# Fitting a nanobody to a bacterial cupin

A binder for this site on a cupin from *Dehalogenimonas etheniformans* must cover nonpolar side chains while accommodating the polar groups among them. The target offers M17, V24, I26 and Y37 on its strands and W45, I49, I52 and M53 in helices, with charged residues such as K28, D58 and E111 close by. Burying nonpolar surface is generally favorable, but taking water from a polar group is costly unless a new partner replaces it.

Target sequence: MTNEILHKSFKTPDQTMTPPNTKVEIVKLGDYTFTKYTFQPGWRWSKDIKPIMKTDFDQVPHVAYQISGRMVIKLAQGKEVEVGPDEPNIVPAGHDAWVIGNEPAVYLTVEMGTKG

Starting nanobody (VHH) sequence: QVQLQESGGGLVQAGGSLRLSCAASERTIRGFTIGWFRQAPGREREFLAQINGFVGVTYYAESVKDRTTISRDNAKNTVYLEMNNLNADDTGIYFCAARLGYFGTVSGGADYWGQGTQVTVSS

Structure prediction before any mutation:
């Protein structure tokens, strides 16, 4: 639909938020939302986010890219995958996740909203 | 999948206010961005406001932000729209819409839509 290249730096995000042990920077380009998360060491969805969400697992699927740091992603049925720097990943709904090691994990997601 | 049902429409006097409700079911709104749109006869659907279910951050269309408030009650799984100082240009069908994601938007489109509720502003 666009006749132009859309771009914007995360140095000037459209929005910044700080959920527990997390910095979130949001850039919106057309119908897409690019979200950059910086998770601190010790971050875990079931510890830091579950009390807010009040679901047993993270029900938001991800299309994502690990920029830096390392994380484990664990599905509700038990399968685990470790993701590290320079790794794209697609995560279905129904998961937990946590940072491993002493370095922050930086994680980029893309959300598409073209179904409406 | 989330199901959305609007209520609170009807006839309103010019200069008056509206308060619409969007009740969600089947899934918690905490994982969605939820917003309101309206469609006047002969016009394209217009974004009004959105609220993030996760942290409650709001965003408004410039044309209505001075007289519009969007809010949520996560315990009731419901999002509300209040708009003041209504005039005839506010007549139309008001829709609640949702997009799955912690920080997404609905202004460019949404995955789930309610049936709509008619608001008519009389002079």

Residues are numbered sequentially along each chain, not by an antibody scheme. All structures and binding effects here are computed, and none has been tested by experiment. Each variant is built on, and compared with, the best design so far, called the reference. Substitutions are always in the binder.

## 1. Y102N and G108S

The predicted effect of Y102N with G108S is a large reduction in binding. In the reference, Y102 of CDR3 hydrogen-bonds to the target's W45 and D58 and rests against M53, D58, V60 and H62, whereas G108 only grazes the target's D31. The variant cannot be placed reliably on the target. Asparagine lacks the reach and ring surface of tyrosine, a plausible cause, though G108S may contribute. The starting design remains the reference.

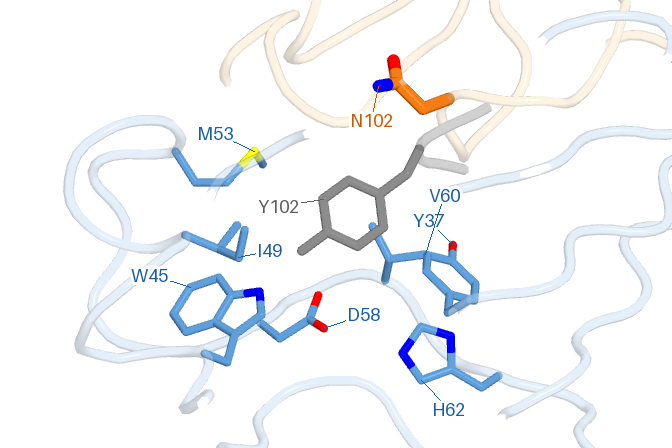
Y102N overlaid on the reference pose near target W45, M53, D58 and H62, with the old side chain gray, the new one orange and target residues blue. These views use one predicted model apiece and draw its polar contacts as dashes; the discussion ignores those that don't recur across predictions.

## 2. R27K, F54R and G104L

Carrying R27K, F54R and G104L, the binder is predicted to be severely impaired. Beforehand, R27 of CDR1 hydrogen-bonds to the backbone of target Q59, F54 of CDR2 lies against target P19, I49, I52 and M53, and G104 of CDR3 skims target T33 and E111. No dependable complex emerges afterward. A charge on a nonpolar patch or added bulk at the glycine could each be responsible, and all three substitutions are discarded.

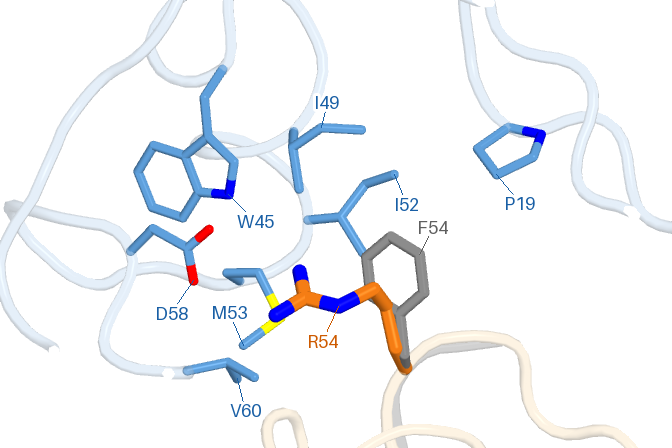
F54R overlaid on the reference pose, with target P19, I49, I52 and M53.

## 3. G31P and L100I

G31P with L100I likely favors complex formation. In CDR1, G31 barely reaches target M53 and V60, whereas proline sits against M53 and Q59. In CDR3, isoleucine keeps leucine's contact with target P61 and adds Q59 and V60. Elsewhere, binder R99 gains a hydrogen bond to the target's M112 backbone and the binder's F103 backbone gains one to target T33. The R27 hydrogen bond and the contact of binder T105 with target K28 are lost, and binder R30 now lies near the like-charged target K54.

Fuller nonpolar contact, perhaps with a stiffer CDR1, may explain the gain, but neither substitution is tested alone. This variant becomes the reference.

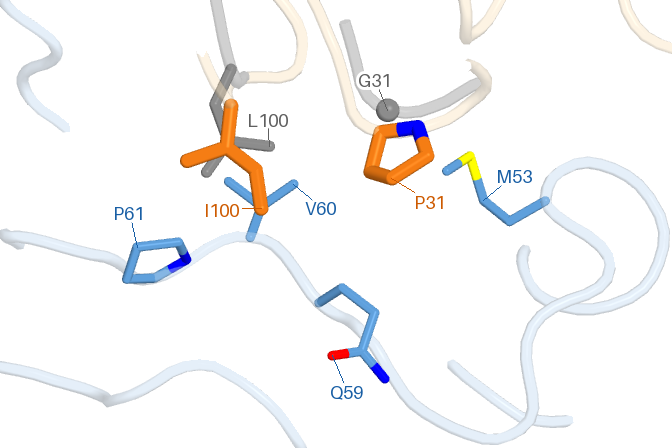
G31P and L100I with target M53, Q59, V60 and P61.

## 4. Y102E and G108A

With Y102E and G108A, predicted engagement with the target fades sharply. Y102 has its earlier contacts plus a backbone hydrogen bond to target E111, while G108 merely brushes target D31 and K115. The variant finds no convincing position. Glutamate would remove the ring and bring negative charge toward target D58, although the effect of alanine cannot be separated. Neither substitution is kept.

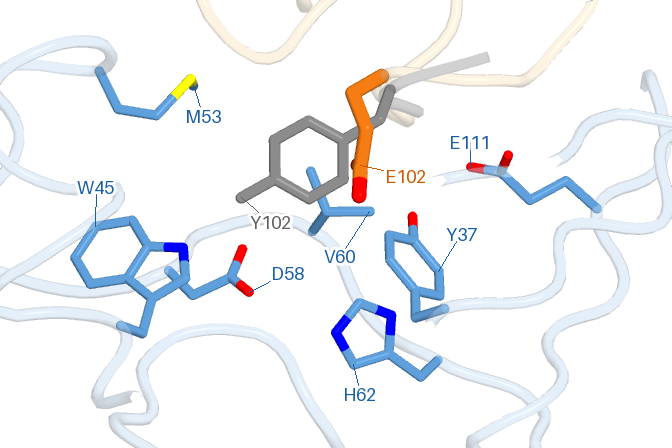
Y102E overlaid on the reference pose, with target W45, D58, H62 and E111.

## 5. Y102L

As a result of Y102L, much of the predicted affinity is lost. The model no longer settles on a binding arrangement, and this time position 102 alone is responsible. Leucine could offer nonpolar contact to target M53 and V60, but it has neither a flat ring nor a hydroxyl for W45 and D58. Hydrophobicity by itself appears insufficient, and tyrosine stays.

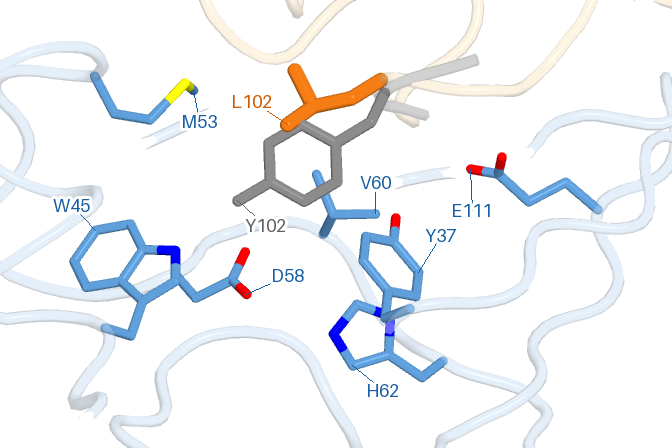
Y102L overlaid on the reference pose, with target W45, M53, D58 and V60.

## 6. R30H, Y102F and G108K

Modeling suggests that, upon R30H, Y102F and G108K, the binder loses much of its affinity. In the reference, R30 of CDR1 hydrogen-bonds to the target's I52 backbone and lies along M53 and K54. The variant's placement is too uncertain to assign contacts. Phenylalanine retains the ring at 102 but lacks the hydroxyl, so the result is consistent with a need for that group. The shorter residue at 30 and the lysine at 108 are alternative explanations. The reference is unchanged.

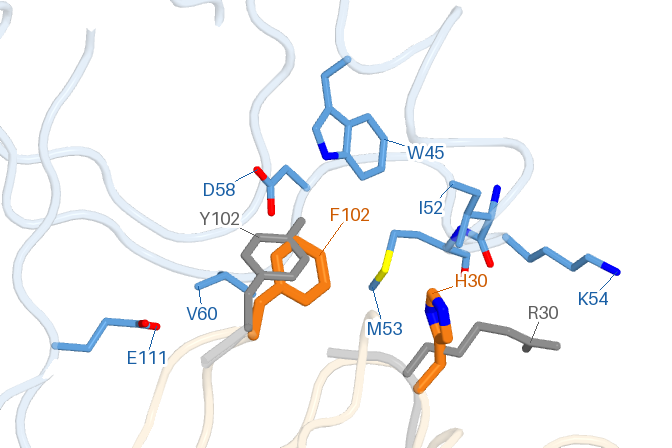
Y102F and R30H overlaid on the reference pose, with target W45, I52, K54 and D58.

## 7. F54S

The modeled effect of F54S on binding is a steep reduction. F54 covers the target's helical residues I49, I52 and M53, and with serine no trustworthy complex forms. Small, polar serine probably leaves this patch uncovered. Together with the earlier arginine variant, this points to a need for nonpolar bulk, and phenylalanine is retained.

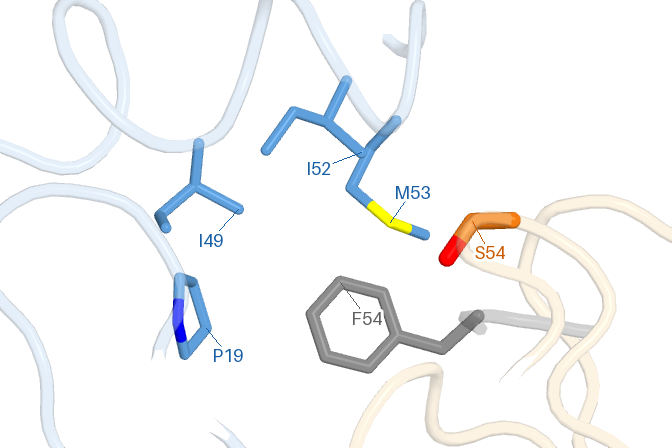
F54S with target P19, I49, I52 and M53.

## 8. V55L

Carrying V55L, the binder is predicted to bind better than the reference. Valine at this CDR2 position contacts only target M17, whereas leucine also reaches P19 and I52. Its extra carbon probably bridges these nonpolar groups, outweighing the lost contact between binder I100 and target Q59. This variant becomes the reference.

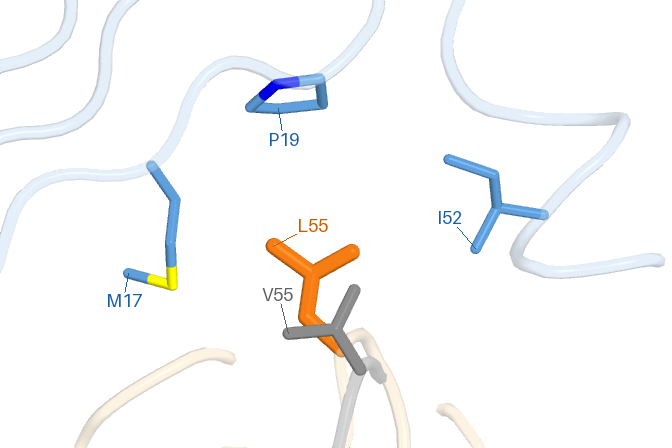
V55L with target M17, P19 and I52.

## 9. R30I

R30I likely disfavors complex formation strongly. Isoleucine still lies against target M53 and K54 and removes the like-charge pairing with K54, but it cannot hydrogen-bond to the I52 backbone. Binder I100 also trades its contact with target P61 for Q59. Arginine's reach and hydrogen bond appear to be worth more than relief from repulsion, so R30 stays.

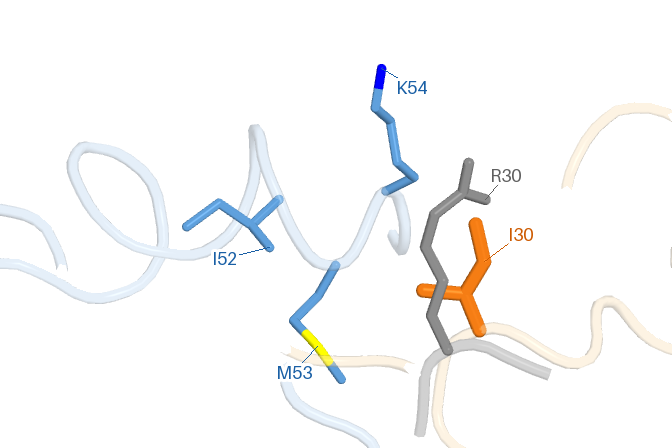
R30I with target I52, M53 and K54.

## 10. L55F

The L55F variant's engagement with the target likely weakens. Phenylalanine keeps leucine's contacts with target M17 and P19 but loses I52. Although binder I100 regains target Q59, F54 loses target I49, and Y102 loses both its hydrogen bond to W45 and its contact with H62. The ring may be too bulky to fit without displacing its neighbors. Leucine, the intermediate size, is kept.

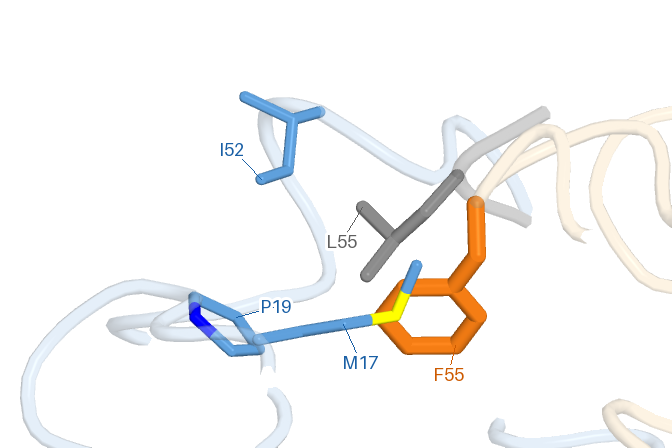
L55F with target M17, P19 and I52.

## 11. A110E

As a result of A110E, predicted affinity is neither appreciably gained nor lost. A110 of CDR3 has no persistent target contact, and glutamate only grazes target T114. Hydrogen bonds appear from binder T105 to target K28 and from binder S107 and G109 to target T114, while R99 loses contact with target G113. Such bonds may do little more than replace bonds to water. The substitution is not carried forward.

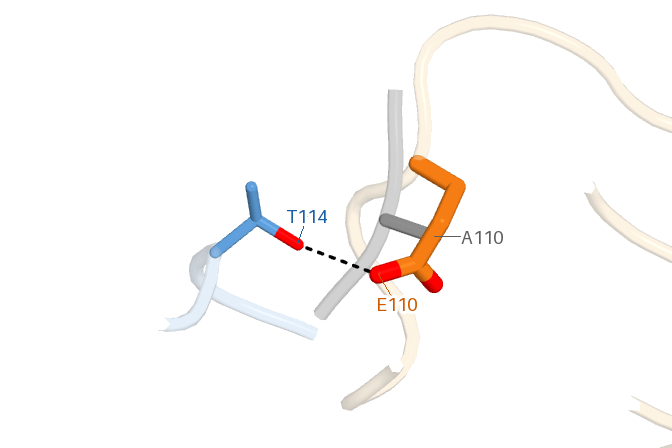
A110E with target T114.

## 12. T33V, R99K and S107T

Modeling suggests that, upon T33V, R99K and S107T, the binder gains affinity. In CDR3, T107 hydrogen-bonds to target D31, which serine only approached. K99 preserves arginine's hydrogen bond to the target's M112 backbone but gives up contact with G113. Binder position 33, in CDR1, has no steady contact before or after, and L55 loses target P19 and I52. The new hydrogen bond or a change in loop shape could help, but no substitution can be singled out. All three enter the new reference.

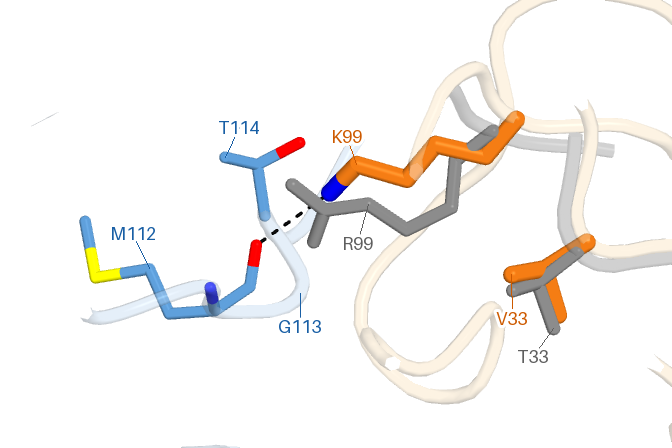
R99K and T33V with target M112, G113 and T114.

## 13. K99H, F103I and G108L

The predicted effect of K99H, F103I and G108L is a large reduction in binding. F103 of CDR3 normally spreads across target M17, V24, I26, T35 and Y37, while its backbone hydrogen-bonds to target K28, T33 and E111. The variant has no well-defined bound position. Isoleucine probably covers this strand surface poorly, but histidine may also miss the M112 backbone, and leucine may crowd target G113 to K115. None is adopted.

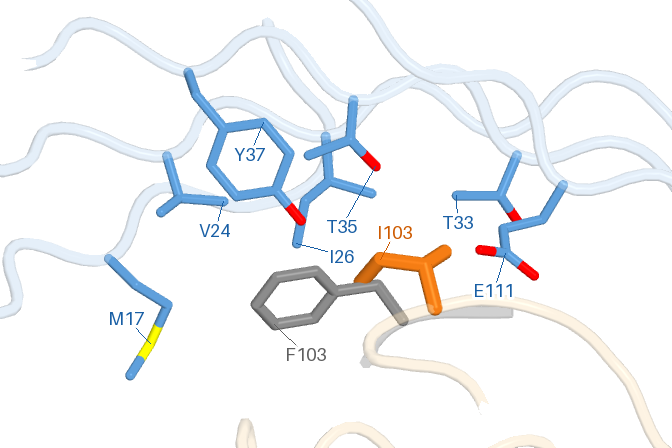
F103I with target M17, V24, I26, T35 and Y37.

## 14. G104H

Carrying G104H, the binder is predicted to be impaired. Glycine hydrogen-bonds to target E111 through its backbone, whereas histidine bonds through its side chain and rests against E111. Meanwhile, K99 loses its bond to the target's M112 backbone, Y102 loses its backbone bond to E111, and F103 loses target T35. A bulky side chain here seems to unseat the loop, as may also have happened with leucine. Glycine is retained.

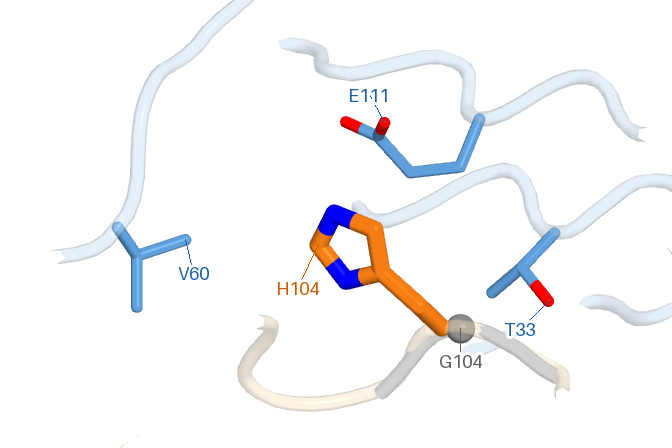
G104H with target T33, V60 and E111.

## 15. K99Q and T107H

K99Q with T107H likely leaves complex formation about the same. Glutamine maintains the hydrogen bond to the target's M112 backbone and adds bonds to the backbone and side chain of T114. Histidine loses threonine's bond to target D31 and barely contacts it. These changes may offset each other, and a positive charge at 99 appears dispensable in this combination. The reference stands.

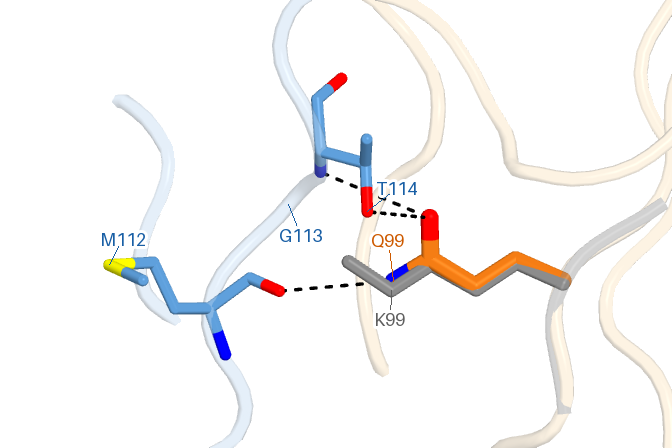
K99Q with target M112, G113 and T114.

## 16. R30D, G101N and G108R

With R30D, G101N and G108R, predicted engagement falls away sharply, and the model cannot position the binder with confidence. Aspartate might complement target K54, but it cannot donate arginine's hydrogen bond to the I52 backbone. G101 of CDR3 skims target V60 and E111, and G108 skims D31 and G113 to K115, so new side chains may lack room. The causes cannot be separated, and all three substitutions are dropped.

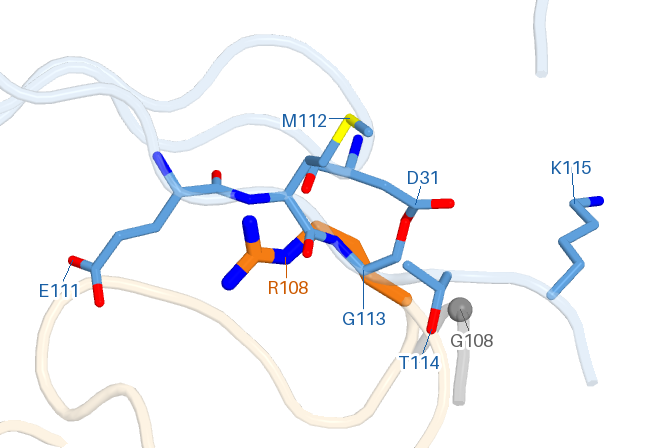
G108R overlaid on the reference pose, with target D31, G113, T114 and K115.

## 17. V57R and G101F

As a result of V57R and G101F, a large share of predicted affinity is lost. In CDR2, arginine exchanges valine's contact with target M17 for contact and a hydrogen bond with Q15. F101 lies against target E111, but K99 loses its bond to the target's M112 backbone, and the F103 backbone loses its bonds to target K28 and T33. The ring may push CDR3 away, although uncovering M17 could also matter. Neither substitution is kept.

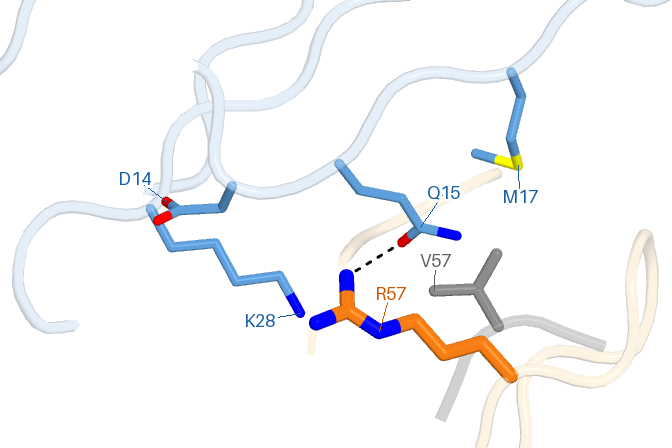
V57R with target D14, Q15, M17 and K28.

## The resulting design and what the site favors

The best design is variant 12, which carries G31P, T33V, V55L, R99K, L100I and S107T. It is predicted to bind far better than the starting nanobody, with a confidently modeled interface.

Final sequence: QVQLQESGGGLVQAGGSLRLSCAASERTIRPFVIGWFRQAPGREREFLAQINGFLGVTYYAESVKDRTTISRDNAKNTVYLEMNNLNADDTGIYFCAAKIGYFGTVTGGADYWGQGTQVTVSS

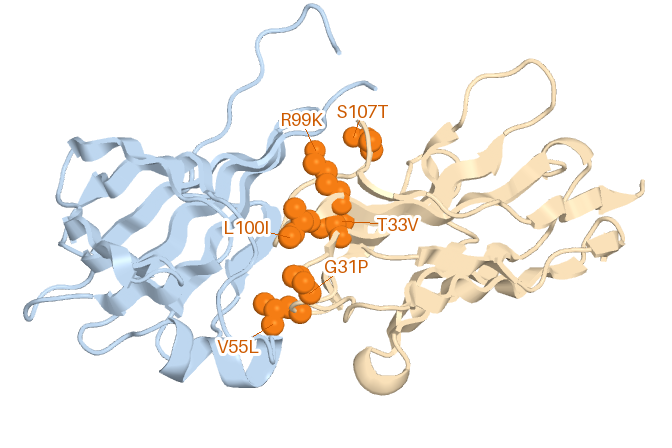
The final complex, with the target pale blue, the binder pale orange and side chains that differ from the start as orange spheres.

The predictions favor an interface built around three aromatic binder residues. F54 covers target P19, I49, I52 and M53, and Y102 combines ring contact with hydrogen bonds to target W45 and D58. Single substitutions support both. F103 spans the target's nonpolar strand surface, though it is changed only alongside other positions.

Around these, the models favor aliphatic binder residues, with leucine at 55 and valine at 57 against target M17, and isoleucine at 100 along target Q59 to P61, introduced together with proline at 31. They also favor hydrogen-bond donors of suitable reach: arginine at 30 for the target's I52 backbone, lysine or perhaps glutamine at 99 for its M112 backbone, and possibly threonine at 107 for its D31.

The predictions argue against small or charged residues at 54, any tested replacement of Y102 or R30, an aromatic ring at 55 and bulk at 104. Glycine is also the cautious choice at 101 and 108, although those positions are never varied alone. Above all, the models disfavor new contacts that come at the expense of the aromatic packing or the hydrogen bonds holding CDR3 against the target.